Reshaping a minibinder for a PTS EIIA domain

The target is a PTS EIIA type-2 domain-containing protein from Liquorilactobacillus: MKKIILWEPTFINTKKKELINDVVDYLLKKNLIYSCDEVAKAINYRESLNSTIIAHNLAAPHAKSGAIRQTILLFIKLKEGEFVTDWTENDKSIDRFIFTLIPEKCSLNDLQALKNFYIHLSKNNVMQLFCRGKKDEIRKLLWDEGD

The starting design is a 67-residue minibinder: NDEEDEIREILREMEREFRRIKRRIAERLERREEEEDSDEGEEETKEQIKIIRKIYHIMRDIFRARP

Co-folded model of the target and the binder:
């Protein structure tokens, strides 16, 4: 499983579509996906079904696609003052994202790790760190410091 | 089929853990009602239950995705 933090990246992120395009462009450049169009399509389709907003400023977009090379867990914190306001609910300003991107054949080890991650995320103190925490705190949450 | 059985066991464990978390939050809500705490505390607890449901649905999406 590939774990990534993008802290205050230089994106065109005033709209949901632009953020998703910037994310898949980044992933293609890192050789983590085969196709920007296929992965963006999968993310946009999942977002069209129901909201992935999990806190006032945090969304958890996710998708499965044959164009994904390996399981990806990607955290993004936008620059101060930058928000996406058209994610799913127009009355929310989202500036933090947990992307979960899964290949068509996801390993059992990756599924177990994702289960443990999301169960941990459901704790209020952990959720608050993802919403407001510093880069080092997010890094510790993603890379399991106490193993 | 052994791989499918292992995936099903992971899903069962996940369901048990989320059920357990929901129960603990619901018990906090009941205790606050007995203590006549503010409406803000009750609303925050209800919001936490909604968030847990969303996280659970994300995990179900991930585990149910088949080729």
């Amino acid at each position: 499983m590939k774990k990534i933090i993008l802290w205050e990246p230089t994106f065109i992120n005033t709209k949901k579509k632009e953020l998703i395009n910037d994310v898949v462009d980044y992933l293609l450049k890192k050789n983590l996906i085969y196709s920007c169009d296929e992965v963006a399509k999968a993310i946009n389709y999942r977002e069209s079904l129901n909201s992935t907003i999990i806190a006032h400023n945090l969304a958890a977009p996710h998708a499965k696609s044959g164009a994904i090379r390996q399981t990806i867990l990607l955290f993004i914190k936008l620059k101060e003052g930058e928000f996406v306001t058209d994610w799913t609910e127009n009355d929310k300003s989202i500036d933090r994202f947990i992307f979960t991107l899964i290949p068509e054949k996801c390993s059992l080890n990756d599924l177990q790790a994702l289960k443990n991650f999301y169960i941990h995320l459901s704790k209020n103190n952990v959720m608050q760190l993802f919403c407001r925490g510093k880069k080092d705190e997010i890094r510790k949450l993603l890379w399991d410091e106490g193993d | 089929n052994d791989e499918e059985d292992e995936i099903r066991e992971i899903l069962r464990e996940m369901e048990r853990e989320f059920r357990r978390i929901k129960r603990r939050i619901a018990e906090r809500l009941e205790r606050r009602e007995e203590e006549e705490d503010s409406d803000e505390g009750e609303e925050e607890t209800k919001e936490q239950i909604k968030i847990i449901r969303k996280i659970y649905h994300i995990m179900r999406d991930i585990f149910r995705a088949r080729p």

The binder lays two helices against the site. On the target, a helical stretch presents Leu108, Leu111, Leu114, Lys115, Tyr118, Ile119 and Ser122. Beside it lie strands carrying His62, Lys64 and Thr100, and a loop running from Asn50 to Ala55. All structures and effects on binding described here come from computer prediction, not laboratory measurement.

1. Problem: Explain what E6S does to predicted binding. Solution: It leaves it about unchanged. Serine packs against the target's Leu108 as glutamate does, so the charge at this helix 1 position seems dispensable. The starting design remains the running best.

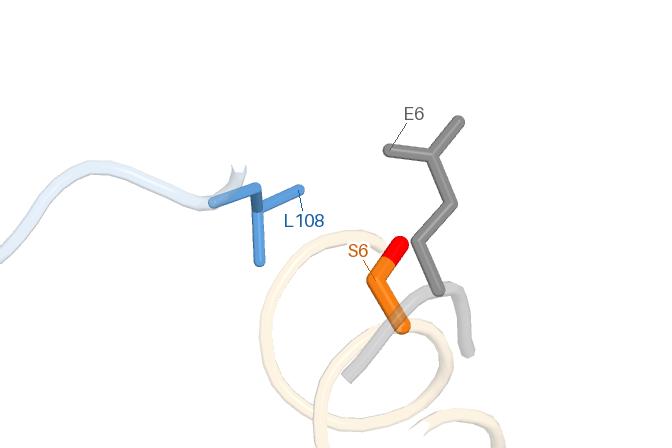
E6S beside target Leu108, with the old side chain gray, the new one orange and target residues blue. Dashes in these pictures mark polar contacts in a single prediction; a bond that most other predictions lack is treated as absent in the text.

2. Problem: Estimate whether M59F improves, impairs or maintains binding. Solution: It likely maintains it. In helix 2, phenylalanine covers the same target residues as methionine: Leu114, Lys115 and Tyr118. One large nonpolar side chain apparently substitutes for another, and the mutation is not kept.

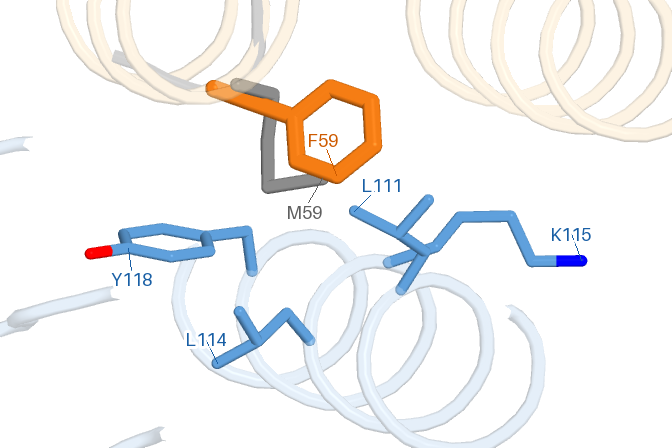
M59F among target Leu114, Lys115 and Tyr118.

3. Problem: In which direction does I21W push predicted binding? Solution: Downward. The binder's Ile21, in helix 1, only grazes the target's Ile119 and Ser122, while tryptophan rests against Ser122. The added contact does not explain the decline, though a bulky ring may fit this edge poorly.

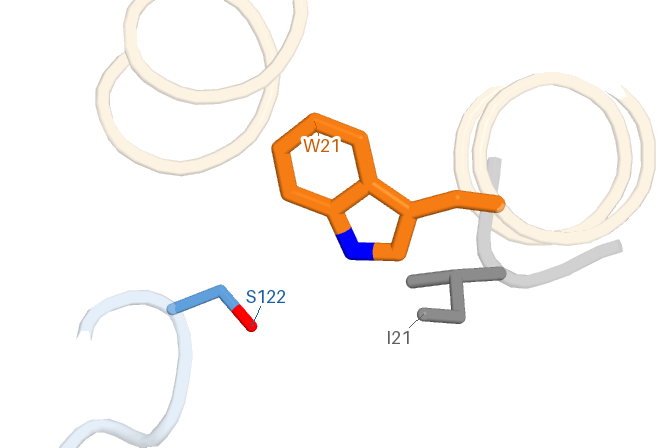
I21W near target Ser122, with the old binder laid onto the new pose.

4. Problem: If M59A were adopted, would it be worth keeping? Solution: Yes, predicted binding improves, and this mutant becomes the running best. Alanine gives up the target's Leu114 and Lys115 but keeps Tyr118. Meanwhile, the binder's Phe18 reaches target Tyr118 and its Ile58 reaches target Thr52. Large nonpolar residues fit here, but a small one may let the neighbors settle better.

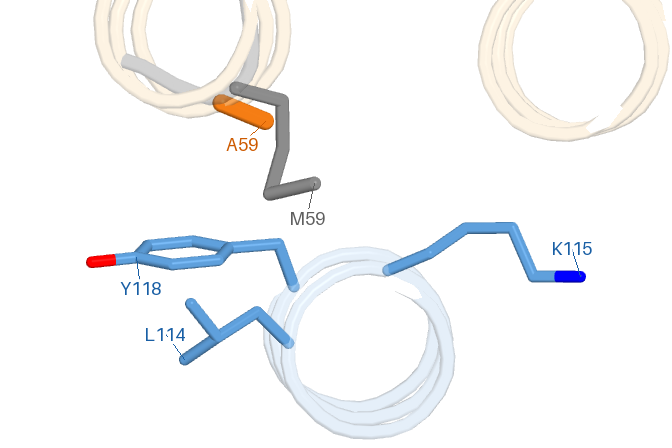
M59A facing target Leu114, Lys115 and Tyr118.

5. Problem: Does E3D confer improved recognition of the target? Solution: No, predicted recognition is essentially unaffected. Near the start of helix 1, glutamate leans on the target's Leu108 and the shorter aspartate hardly reaches it, suggesting that this contact contributes little.

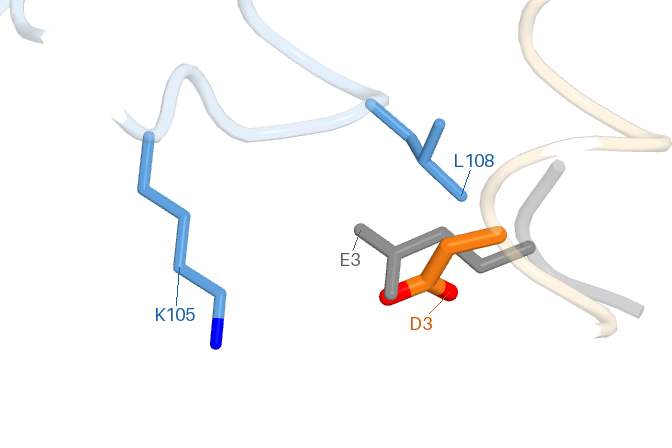
E3D near target Lys105 and Leu108.

6. Problem: Should A59K go into the affinity-maturation round? Solution: No, it is predicted to undermine binding severely. Alanine sits against the target's Tyr118, but with lysine the binder has no reliable placement. Since methionine and phenylalanine fit, charge is a likelier cause than size: lysine would bring a positive group into a largely nonpolar patch near target Lys115.

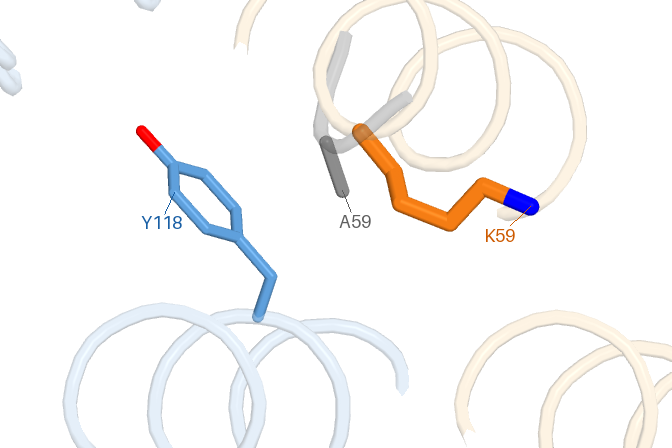
A59K beside target Tyr118.

7. Problem: Explain what E13G/M14L/F18P/I55L does to binding. Solution: It is predicted to impair it greatly, leaving no trustworthy complex. In the running best, binder Glu13 and Met14 engage target Lys115, while binder Phe18 and Ile55 both touch target Tyr118 and Ser122. Glycine and proline could destabilize helix 1, but no single mutation can be blamed.

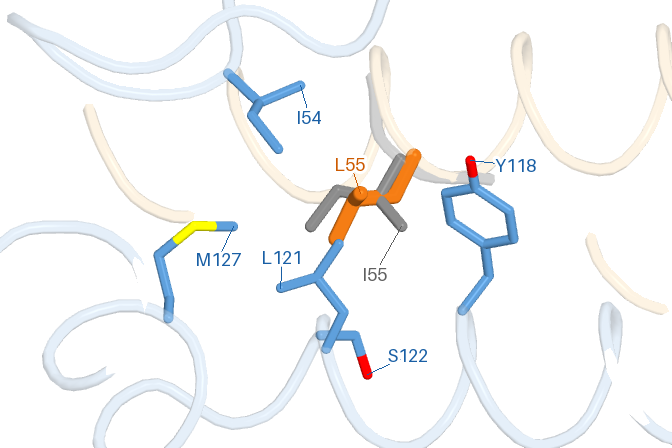
I55L among target Tyr118, Leu121, Ser122 and Met127.

8. Problem: Estimate whether E13D improves, impairs or maintains binding. Solution: It likely maintains it. Aspartate preserves glutamate's salt bridge to the target's Lys115, whose flexible side chain can probably accommodate a shorter partner.

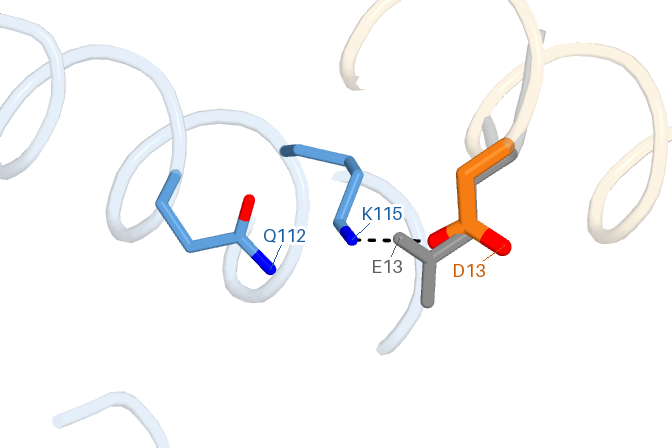
E13D near target Gln112 and Lys115.

9. Problem: In which direction does I21V/K54L/A59M/F63A push predicted binding? Solution: Sharply downward. The binder's Phe63 packs against target Leu111 and Lys115, and alanine abandons both. Leucine at binder position 54 touches target Thr52 and Ile54 but cannot make lysine's hydrogen bond to the target's Ile53 backbone. Binder Met59 restores the earlier, less favored packing, and Val21 stays peripheral. Several of these changes may share the cost.

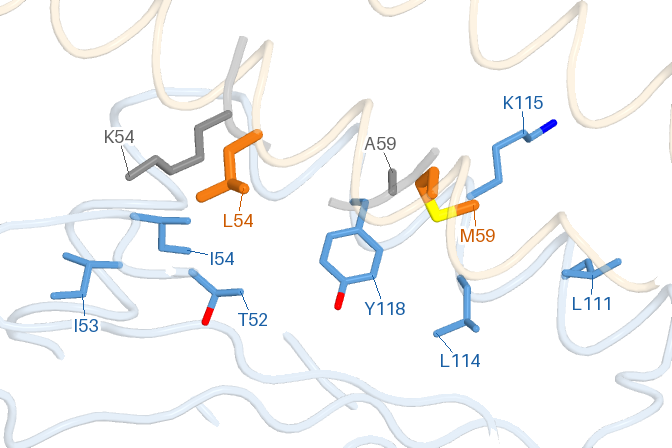
K54L and A59M with target Thr52, Ile53, Ile54, Leu114, Lys115 and Tyr118.

10. Problem: If E6F/I7H/I62S/A65W were adopted, would it be worth keeping? Solution: No, predicted binding declines steeply. The binder's Ile62 nestles among target His62, Thr100, Ile102 and Tyr118, whereas serine offers just a hydrogen bond to Tyr118. Binder Trp65 loses alanine's hold on target Lys64, and His7 loses target Leu108, which binder Phe6 still touches. Emptying the space around position 62 is a plausible cause, though it is not tested alone.

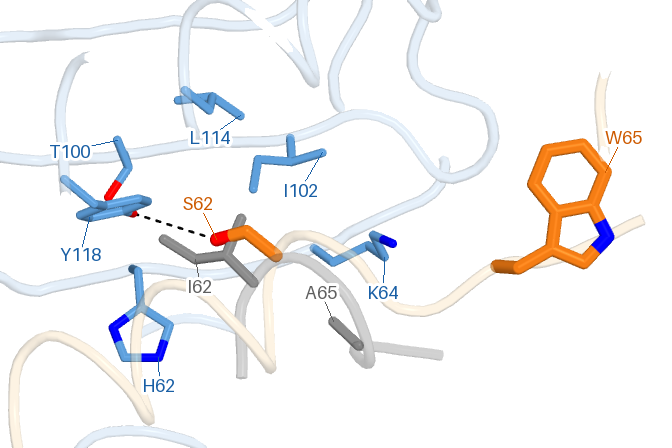
I62S and A65W near target His62, Lys64, Thr100, Ile102 and Tyr118.

11. Problem: Does I7S/I10L/F18S/I58L confer improved recognition of the target? Solution: No, predicted recognition is far worse, and the binding pose becomes uncertain. The serines remove nonpolar side chains that cover the target's Leu108 and Leu111 at one end of helix 1 and its Tyr118 and Ile119 farther along. That loss may outweigh the subtler leucine swaps, but their effects cannot be separated.

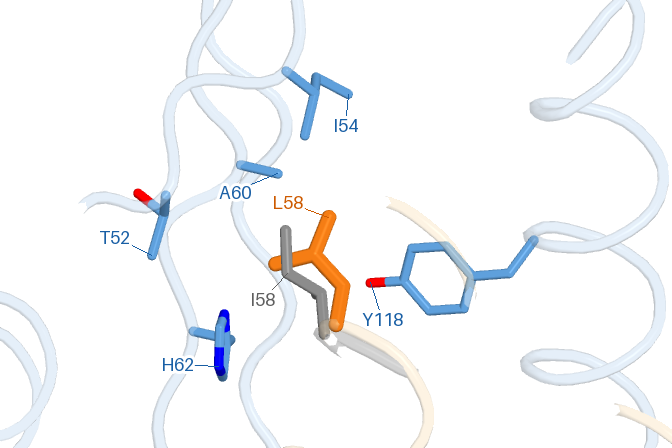
I58L among target Thr52, His62 and Tyr118.

12. Problem: Should E13Q go into the affinity-maturation round? Solution: It is optional, as predicted binding hardly moves. Glutamine replaces the salt bridge to the target's Lys115 with a hydrogen bond, so a neutral polar partner appears sufficient. The running best keeps Glu13.

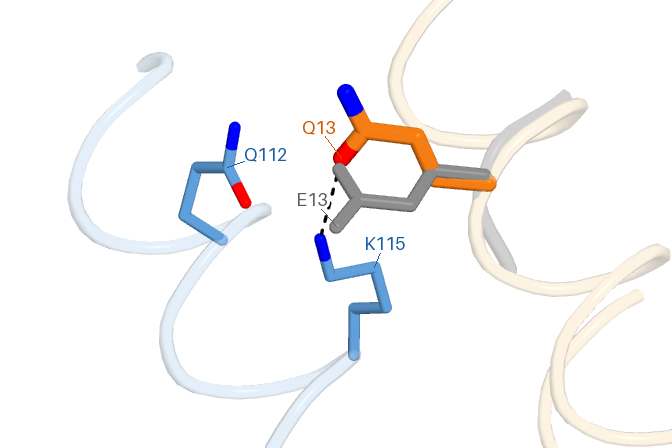
E13Q near target Gln112 and Lys115.

13. Problem: Explain what I51A does to predicted binding. Solution: It makes little difference. In helix 2, isoleucine brushes the target's Ile54 and Met127, and alanine settles against Met127. Elsewhere, binder Ile10 gains target Gln112 while the binder's tail loses some contacts, perhaps an even trade.

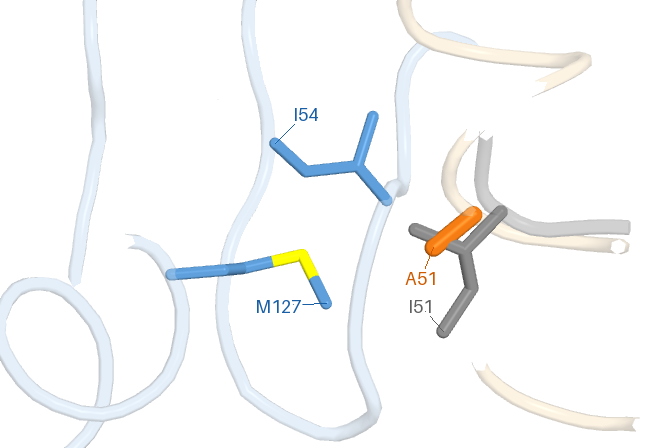
I51A beside target Ile54 and Met127.

14. Problem: Estimate whether E3T/I10Q/E13Y/I58L improves, impairs or maintains binding. Solution: It likely impairs it badly, and no dependable pose emerges. Binder Ile10 and Glu13, both partners of target Lys115, change together, along with Glu3 by target Leu108 and Ile58 by target His62 and Tyr118. Mutant 11 also alters positions 10 and 58, which casts suspicion on them without isolating either.

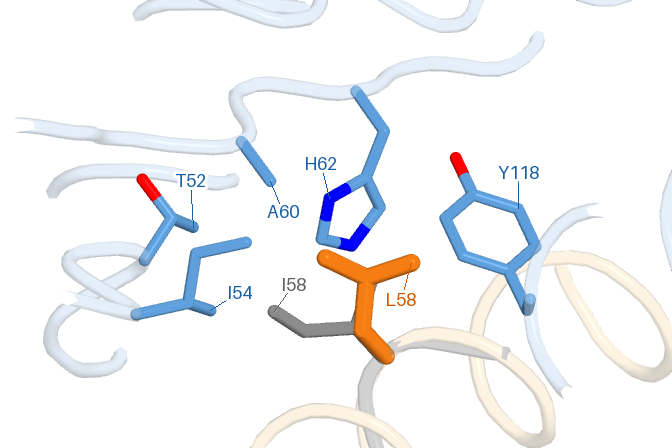
I58L near target Ile54, Ala60, His62 and Tyr118.

15. Problem: In which direction does K54R push predicted binding? Solution: Upward, making this mutant the running best, with M59A retained. Lysine hydrogen-bonds to the backbone of target Ile53, whereas arginine bonds to the backbone of target Ile54 and packs against that residue. Binder Ile58 also gains target Ile54 and Ala60. Arginine's longer reach and broad hydrogen-bonding tip may suit this loop better.

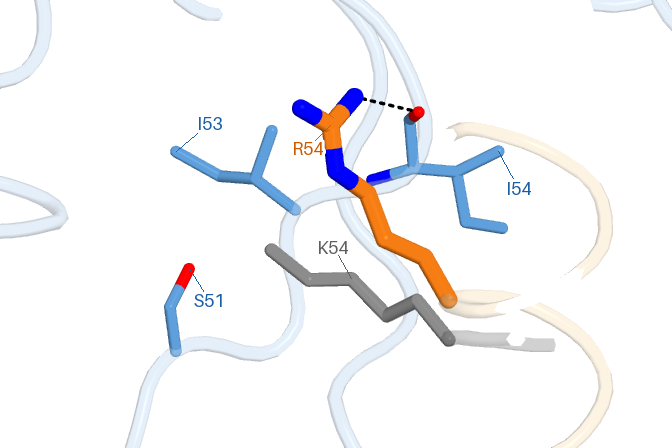
K54R beside target Ser51, Ile53 and Ile54.

16. Problem: If E4R were adopted, would it be worth keeping? Solution: Not especially, since predicted binding barely changes. Neither side chain at this helix 1 position makes lasting contact with the target, which probably explains why reversing the charge matters so little.

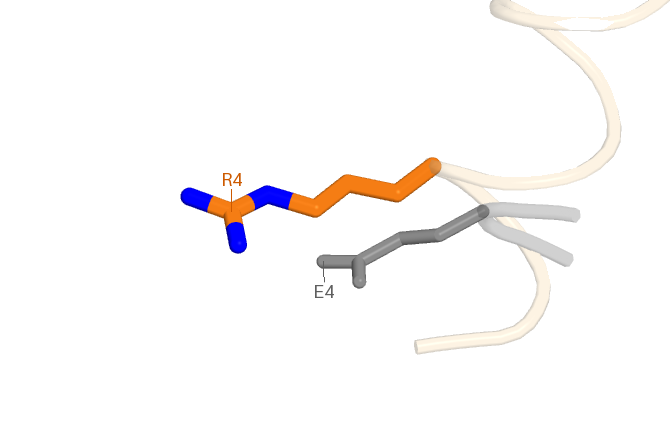
E4R, with no target residue close enough to draw.

17. Problem: Does E3Y/E17F/I55T/H57K confer improved recognition of the target? Solution: Yes, predicted recognition improves, and all of these mutations join the running best. Where binder Glu3 made only glancing contact, tyrosine hydrogen-bonds to target Lys64 and packs against Cys106 and Leu111. Binder Phe17 puts a nonpolar ring on target Ile119 in place of glutamate. Binder Lys57 adds a hydrogen bond to target Asn50 that histidine lacks, despite approaching the like-charged Arg46. Binder Thr55 keeps only target Leu121 from isoleucine's broader patch. The gain belongs to the set and may conceal individual costs.

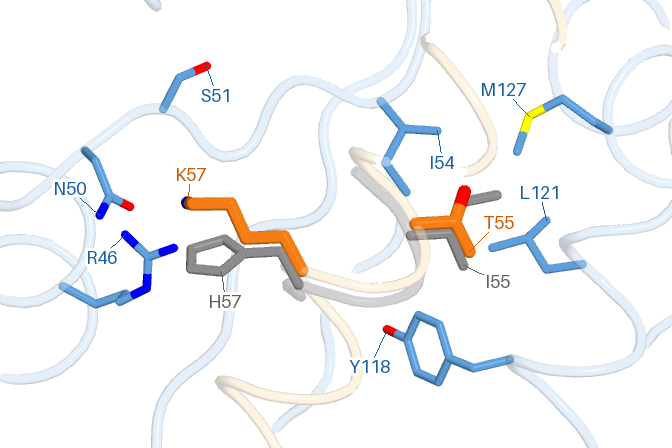
I55T and H57K near target Arg46, Asn50, Tyr118 and Leu121.

18. Problem: Should I10L/K57A/A59F/F63I go into the affinity-maturation round? Solution: No, it is expected to weaken binding greatly. Binder Leu10 keeps isoleucine's contacts, but Ala57 loses the bond to target Asn50. Binder Ile63 retains only target Leu111, while Phe59 takes over target Leu114 and Lys115. Binder Tyr3 also loses its bond to target Lys64. As in mutant 9, enlarging position 59 while shrinking 63 appears to be a poor exchange, though other mutations accompany it both times.

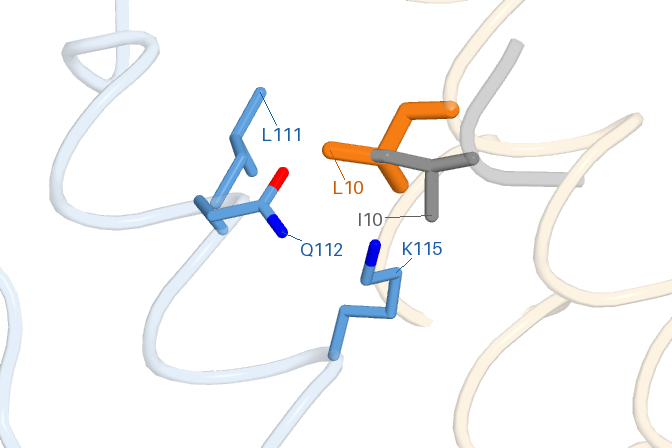
I10L beside target Leu111, Gln112 and Lys115.

19. Problem: Explain what I52V does to predicted binding. Solution: It leaves it much the same. Valine in helix 2 loosens isoleucine's contact with the target's Ser122, while binder Phe18 regains target Ile119. This edge contact seems to matter little, and the mutation is not kept.

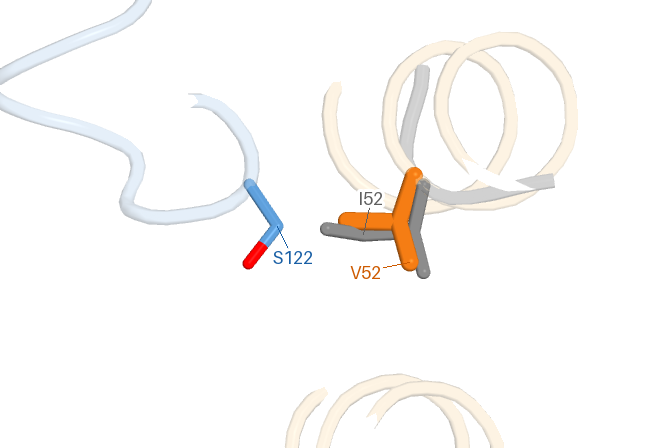
I52V beside target Ser122.

The best design overall is mutant 17, which carries E3Y/E17F/K54R/I55T/H57K/M59A. It has a confidently modelled interface and is predicted to bind far better than the start: NDYEDEIREILREMERFFRRIKRRIAERLERREEEEDSDEGEEETKEQIKIIRRTYKIARDIFRARP

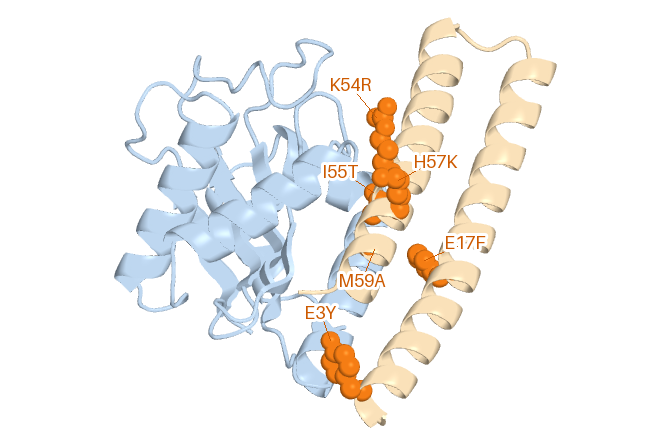
The final complex, with the target pale blue, the binder pale orange and side chains that differ from the start as orange spheres.

What does this target want? The predictions favor nonpolar coverage of its Leu111, Leu114, Lys115 and Tyr118 and the neighboring strands, supplied by the binder's Ile7, Ile10, Met14, Ile58, Ile62 and Phe63, with Phe18 farther along by target Ser122. Evidence for these positions comes from contacts and combined mutations. Single mutations give clearer guidance at binder position 59, where small, nonpolar alanine does best against target Tyr118, and at 54, where arginine outperforms lysine along the target's loop.

Around this core, the predictions favor Tyr3, Phe17, Thr55 and Lys57 as a group in the binder. Its position 13 accepts an acid or an amide opposite target Lys115, and positions 4, 6, 51 and 52 tolerate the substitutions tried singly. They argue against lysine at 59, tryptophan at 21, and combinations that strip large nonpolar side chains from the core or put glycine and proline into helix 1.